User: How does a nanobody grip a site where greasy side chains sit among exposed backbone groups and a few acids? The target is a glyoxalase from Propionibacteriales.

Target: MNQVVHFEIVGADAARLQAYYAELFGWTYAVGDAVSPEVAAPGTYGFVQAGLNGGVAGGDSARTVIYVGVDDVGLALGHAERLGGKRVFGPLGTPGQLVIGQFTDPAGNLIGVAGSK

Starting binder: QVQLQESGGGLVQTGGSLRLSCKASGRPFSKLSMAWSRQAPGKQREFVASILSYRDLTYYSGSVKGRFTVSRDNAKETVYLQMNDLKPEDSAVYYCAASMNSFVGDSIEAYPYWGRGTQVTVSS

Here is the predicted structure of the unmutated complex.
């Protein structure tokens, strides 16, 4: 059974959004670059430093994405397409490093996948 | 609240090898992504290698890839940097770093916890 391994919250003003969740939920961040420019604007990725693994970052459109861990991102994206989903991007990354991708399910929800290849 | 202690630095001849160690404490080691950085005199701190808490995925800077290997021992709560084929330009203070996030990569800003460093000197 594949599990959710990361969450990601994106909005236009990364610093304001990071401050919002720091006040509301006590989240703390280390701010740097995401592993891919496809997921966030450069220098805006707030890597959550407590409990559940997550990011709060900057980007053009507001969104929340869960990432599900898979062994092979390309195969998972292809399977998602055969089941009626639509690939958004990926696989992105080098095998042996973090590889990611995103798709929309048949209802239009944005879902991420992450793995080693 | 993560404490990091590096060891294993020293003087070595060009072409030689060293293994650096970094003991981590204060948080569950299995949740830490670990990194190594270095700083030579008059130079900016640069990323060297990292090993993520997610699937032990690894990143290397181009200048060390193929020569350095990062690894971890969860039972000993220790990350290692095996440095082979050392060159004079590898001389620096090497810092251990950690992040409580499993999706960090090679961005040193994403690693907020830092050790005090250990000196590596590679002689001609």
């Amino acid at each position: 059974m594949n599990q959710v391994v990361h969450f990601e919250i994106v909005g236009a003003d990364a610093a304001r959004l990071q401050a919002y969740y720091a006040e509301l939920f006590g989240w703390t961040y280390a701010v740097g670059d995401a592993v891919s420019p496809e997921v966030a604007a450069p220098g805006t990725y707030g890597f959550v430093q407590a409990g559940l693994n997550g990011g709060v970052a900057g980007g053009d459109s507001a969104r929340t994405v869960i990432y599900v861990g898979v062994d092979d991102v390309g195969l998972a994206l292809g399977h998602a397409e055969r089941l009626g989903g639509k690939r958004v991007f990926g696989p992105l990354g080098t095998p042996g490093q973090l590889v990611i991708g995103q798709f929309t399910d048949p209802a239009g929800n944005l879902i991420g996948v992450a793995g080693s290849k | 609240q993560v404490q990091l202690q590096e060891s294993g630095g020293g003087l070595v001849q060009t072409g030689g090898s060293l293994r650096l160690s970094c003991k981590a404490s204060g948080r569950p080691f299995s949740k830490l992504s670990m990194a190594w950085s270095r700083q030579a005199p008059g130079k900016q701190r640069e990323f060297v290698a990292s090993i993520l808490s997610y699937r032990d995925l690894t990143y290397y800077s181009g200048s060390v890839k193929g020569r350095f290997t990062v690894s971890r021992d969860n039972a000993k709560e220790t990350v290692y940097l095996q440095m082979n084929d050392l060159k004079p330009e590898d001389s620096a203070v090497y810092y251990c770093a950690a992040s409580m996030n499993s999706f960090v990569g090679d961005s040193i800003e994403a690693y907020p916890y830092w050790g005090r460093g250990t000196q590596v000197t590679v002689s001609s």

Expert: It has to cover the hydrophobic surface while giving buried polar groups hydrogen-bond partners. The structures and binding effects here, however plausible, are only predictions. Numbering is sequential along each chain, not by an antibody scheme.

User: The first round makes R55->M and Y59->Q in the binder's CDR2, and N101->I in CDR3. R55 forms a salt bridge with target D71, Y59 lies against target Q97, and N101 bonds to the target backbone at V48 and G54. What is the expected effect?

Expert: Binding is expected to diminish sharply, with no reliable pose. Methionine and isoleucine probably cannot replace those polar links. The starting binder stays.

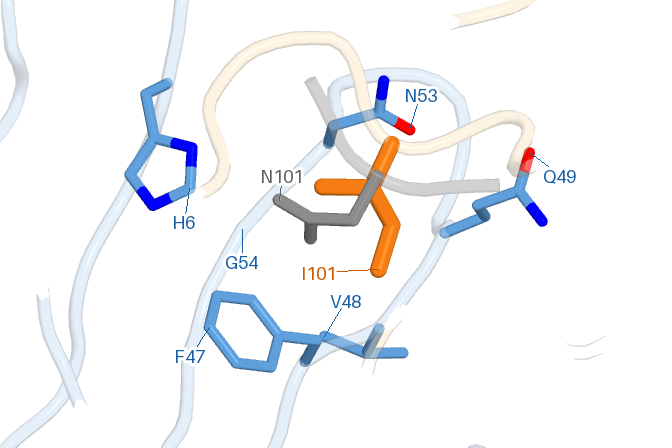
N101->I near target F47, V48 and G54, with the old side chain gray, the new one orange and target residues blue. These views use one predicted model apiece and draw its polar contacts as dashes; only those that persist from model to model count as bonds in the text.

User: Would I regret ordering R55->K with M100->T? R55 holds target V70 and D71, and M100 rests on target Q49.

Expert: No, predicted binding improves, making this the best design so far. Lysine keeps the salt bridge, while threonine adds hydrogen bonds to target Q49 and the A50 backbone. Its hydroxyl may suit this polar edge, though neither substitution is isolated.

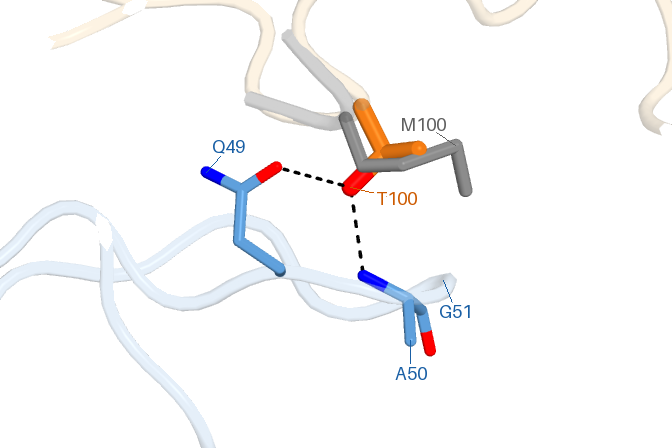
M100->T beside target Q49, A50 and G51.

User: With L57->A and S102->Y, do we lose affinity? L57 covers target G96, Q97, L98 and S116, and S102 hydrogen-bonds to target N53.

Expert: Yes, predicted affinity falls steeply, so neither is kept. Alanine reaches only Q97, and tyrosine trades a side-chain hydrogen bond for packing on N53. Either loss might contribute.

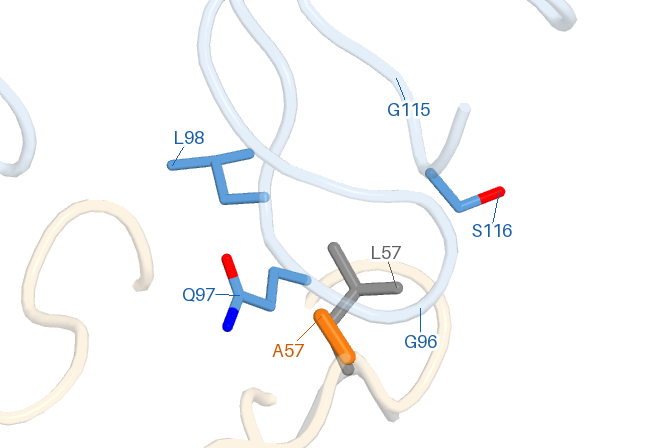
L57->A beside target G96, Q97, L98 and S116.

User: What should L57->Q, T100->D and G105->M do? L57 covers that same patch, T100 bonds to target Q49 and A50, and G105 grazes target V35.

Expert: They are expected to weaken binding greatly and are dropped. No dependable pose emerges; added charge at 100 or bulk at 105 could be responsible.

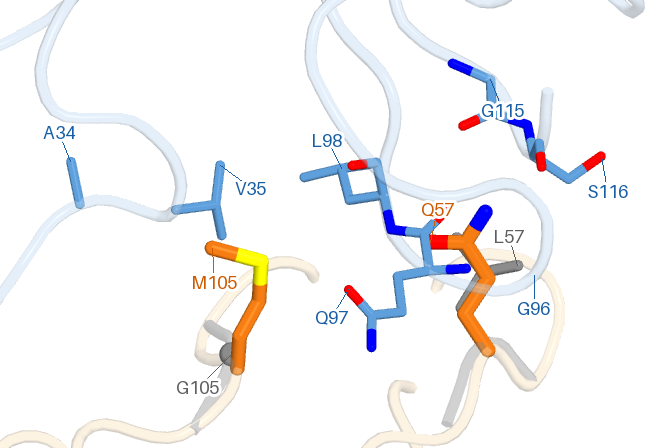
L57->Q and G105->M overlaid on the earlier pose, near target V35, Q97 and L98.

User: Are T100->M and S102->Y a regrettable order? The old residues bond to target Q49 and A50, and to N53, respectively.

Expert: Probably; modelled binding gets worse, and both are discarded. Tyrosine reaches the target's V5 backbone, but methionine gives up threonine's extra hydrogen bonds, which may outweigh that.

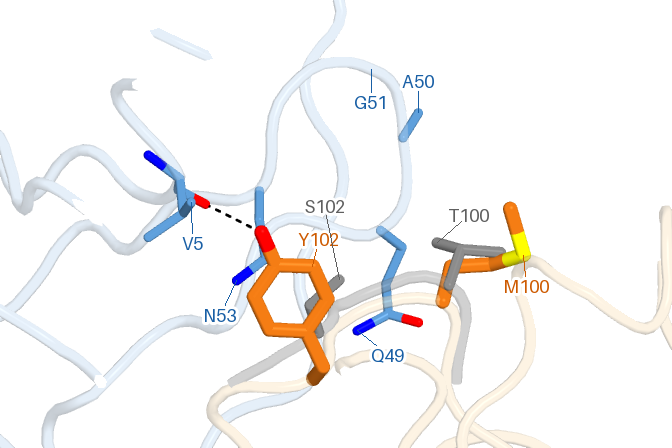
T100->M and S102->Y near target V5, Q49 and N53.

User: Do R27->F in CDR1, Y59->W and S107->H cost affinity? R27 touches target A50, Y59 bonds to the target's L98 backbone, and S107 to its D33 backbone.

Expert: Yes, computed affinity falls, so we keep none. The larger rings at 27 and 59 touch more surface, but both bonds vanish, as does binder T58's backbone bond to target G96. Extra packing apparently fails to compensate.

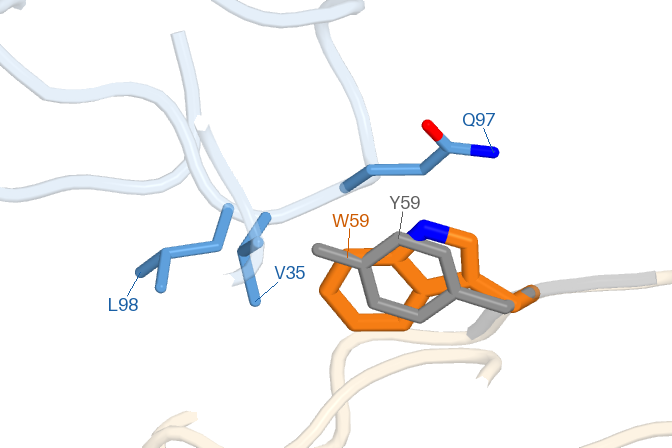
Y59->W against target V35, Q97 and L98.

User: What is expected from Y54->F, K55->R and L57->A? Y54 sits on target V5 and L98 and bonds to the A114 backbone, K55 pairs with target D71, and L57 covers its patch around Q97.

Expert: They are expected to enhance binding, giving a new best design so far. Phenylalanine packs on target V5, L98, A114 and G115. Arginine keeps D71, regains the V70 backbone and lies along G115 and S116. Alanine, touching only Q97, may make room for it.

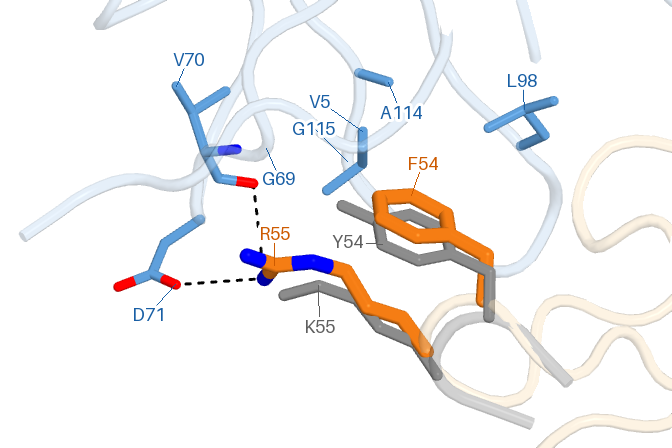
Y54->F and K55->R near target V5, V70, D71, L98 and A114.

User: Would I regret Y59->S, V104->L and A110->Y? Y59 holds target Q97 and L98, and the other two rest on target F47.

Expert: Probably; predicted binding is much worse, and they are dropped. The binder docks differently, with L104 on target A114 and Y110 near target V5. Losing the ring at 59 or crowding F47 could explain the move.

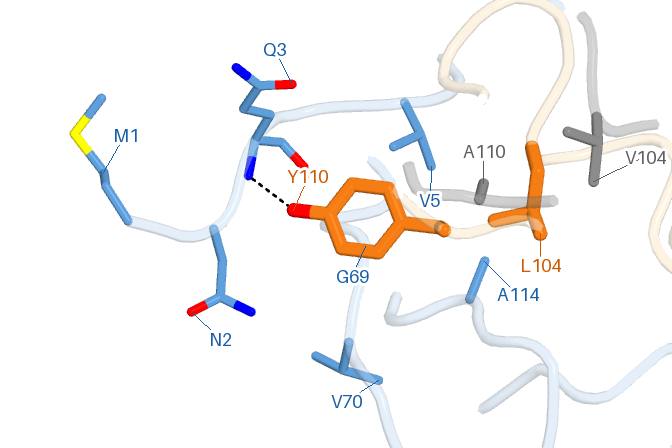
A110->Y and V104->L near target Q3, V5 and A114, with the old binder overlaid on the new pose.

User: On this newer background, do T100->M and S102->Y lose affinity? T100 now packs on target Q49 and bonds to it through its backbone, and S102 bonds to target N53.

Expert: Yes, predicted affinity falls, and neither stays. Methionine keeps the Q49 contacts, and tyrosine reaches target V5 while binder F103 leaves it. These contacts don't clearly explain the decline.

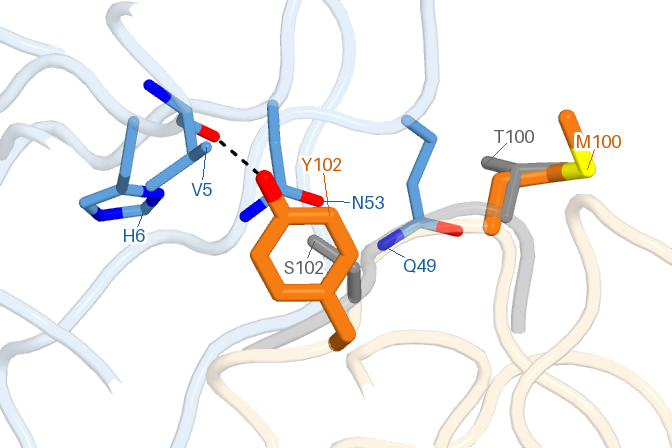
S102->Y and T100->M near target V5, Q49 and N53.

User: What about A57->L with T100->A? A57 touches only target Q97, and T100 only Q49.

Expert: Binding is expected to diminish, so both are set aside. Alanine keeps the Q49 contacts. Leucine regains its broad patch, but binder R55 leaves target G115 and S116, suggesting the two compete for space.

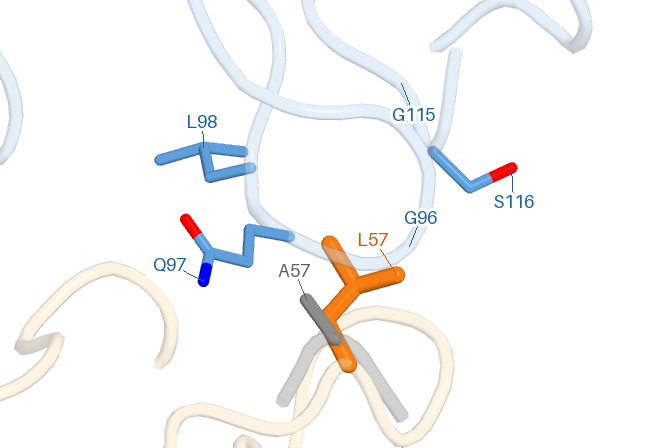
A57->L beside target Q97, L98, G115 and S116.

User: Would I regret F54->W with D56->T? F54 nestles between target V5, L98, A114 and G115, and D56 just brushes target G96.

Expert: Probably; modelled binding is far worse, and neither is retained. There is no trustworthy pose, perhaps because tryptophan is too large for that space.

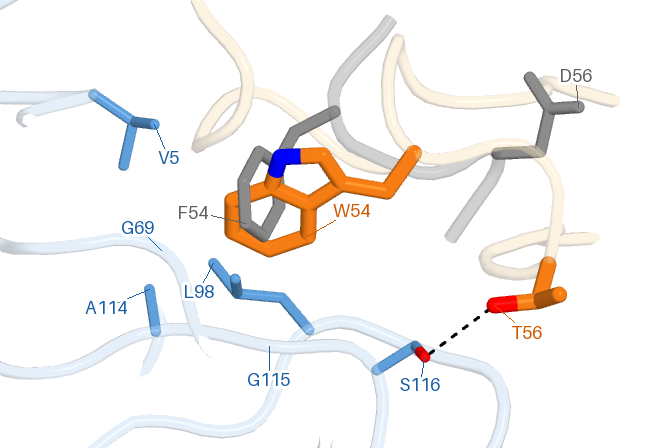
F54->W and D56->T near target V5, L98 and A114.

User: Do S99->L and S102->Y cost affinity? S99 now has no steady contact, and S102 bonds to target N53.

Expert: No, we gain predicted affinity, and this becomes the best design so far. Leucine only skims target A30 and F47, while tyrosine packs on N53 and bonds to the V5 backbone. Binder F103 gains packing and a backbone bond with target V35, and binder L52 meets target L98. Since S102->Y also appears in three losing rounds, its value seems to depend on its neighbours.

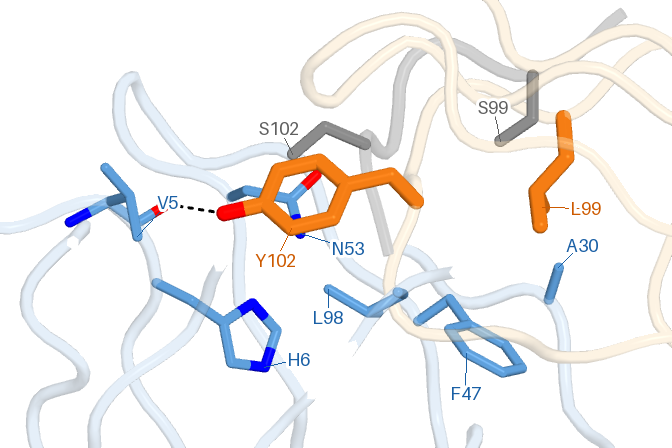
S102->Y and S99->L near target V5, A30, F47 and N53.

User: What should R55->W, A57->N and A110->H do? R55 holds target V70, D71 and S116, A57 touches target Q97, and A110 target F47.

Expert: They are expected to diminish binding severely and are dropped. No convincing pose remains, plausibly because the salt bridge goes and two small residues grow.

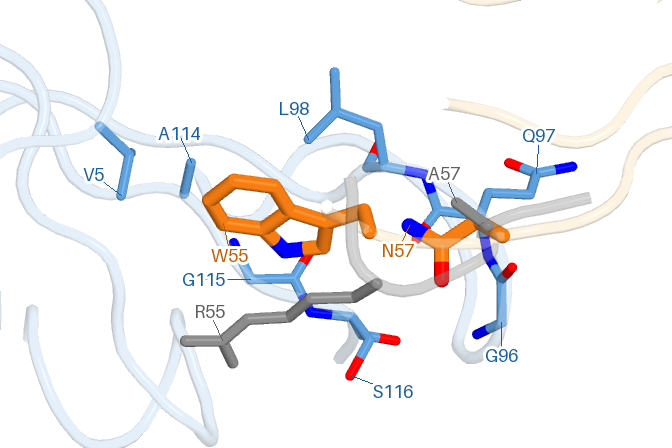
R55->W and A57->N overlaid on the earlier pose, near target Q97, G115 and S116.

User: Would I regret F54->S with Y59->N? Both rings contact target L98, with F54 also on V5 and Y59 on Q97.

Expert: Probably; predicted binding is much worse, so neither stays. The pose is uncertain, and small polar side chains likely leave this surface poorly covered.

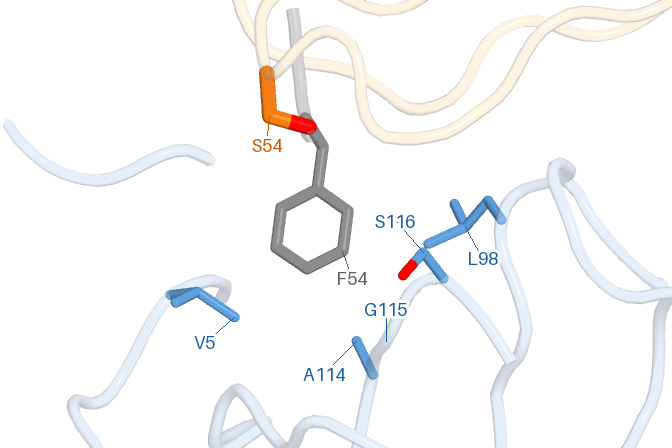
F54->S overlaid on the earlier pose, near target V5, L98 and A114.

User: Do L52->F and Y102->P lose affinity? L52 rests on target L98, and Y102 bonds to target V5 and N53.

Expert: Yes, computed affinity falls sharply, and both are discarded. No pose is reliable. Proline lacks both the hydroxyl and a backbone NH, and phenylalanine may crowd L98.

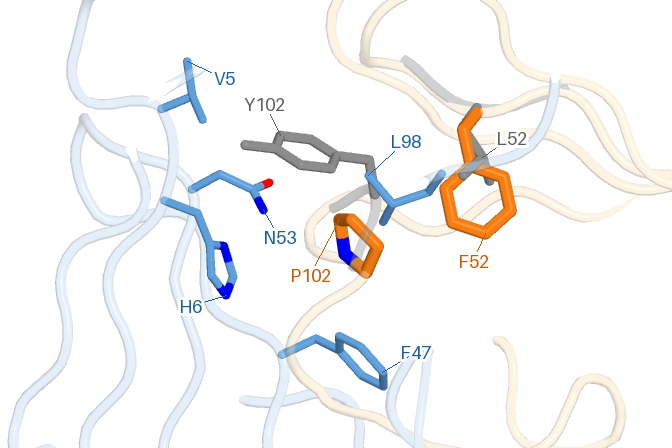
L52->F and Y102->P overlaid on the earlier pose, near target V5, N53 and L98.

User: Which design is best overall?

Expert: The one from round twelve, carrying Y54->F, L57->A, S99->L, M100->T and S102->Y. It is predicted to bind far better than the start, with a confidently modelled interface.

Final binder: QVQLQESGGGLVQTGGSLRLSCKASGRPFSKLSMAWSRQAPGKQREFVASILSFRDATYYSGSVKGRFTVSRDNAKETVYLQMNDLKPEDSAVYYCAALTNYFVGDSIEAYPYWGRGTQVTVSS

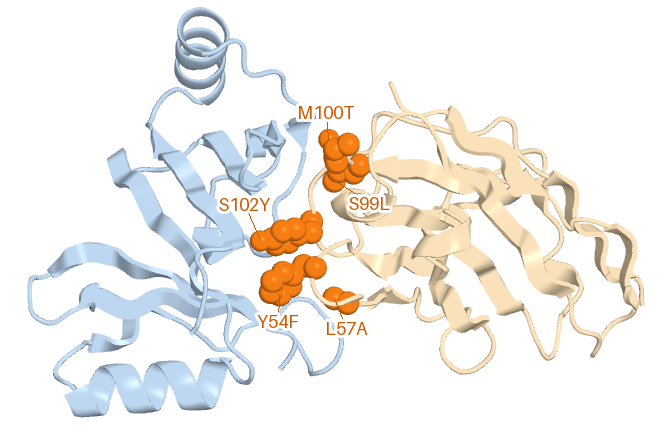
The whole final complex, target pale blue and binder pale orange, with changed side chains as orange spheres.

User: So what does this target want?

Expert: In CDR2, the predictions favor phenylalanine at 54 against target V5 and L98, a positive charge at 55 for target D71, a small residue at 57 beside that arginine, and tyrosine at 59 bonding to the target's L98 backbone.

In CDR3, they favor threonine at 100 by target Q49, asparagine at 101 for the target's V48 and G54 backbone, and tyrosine at 102 when accompanied by leucine at 99. Binder F103, never substituted, packs widely among target residues including V35, F47, Y67 and L98.

They disfavor removing the charge at 55, making the rings at 54 and 59 much larger or smaller, enlarging 104 and 110 over target F47, and proline at 102. Every round changes several residues together, so each single-position preference remains an inference.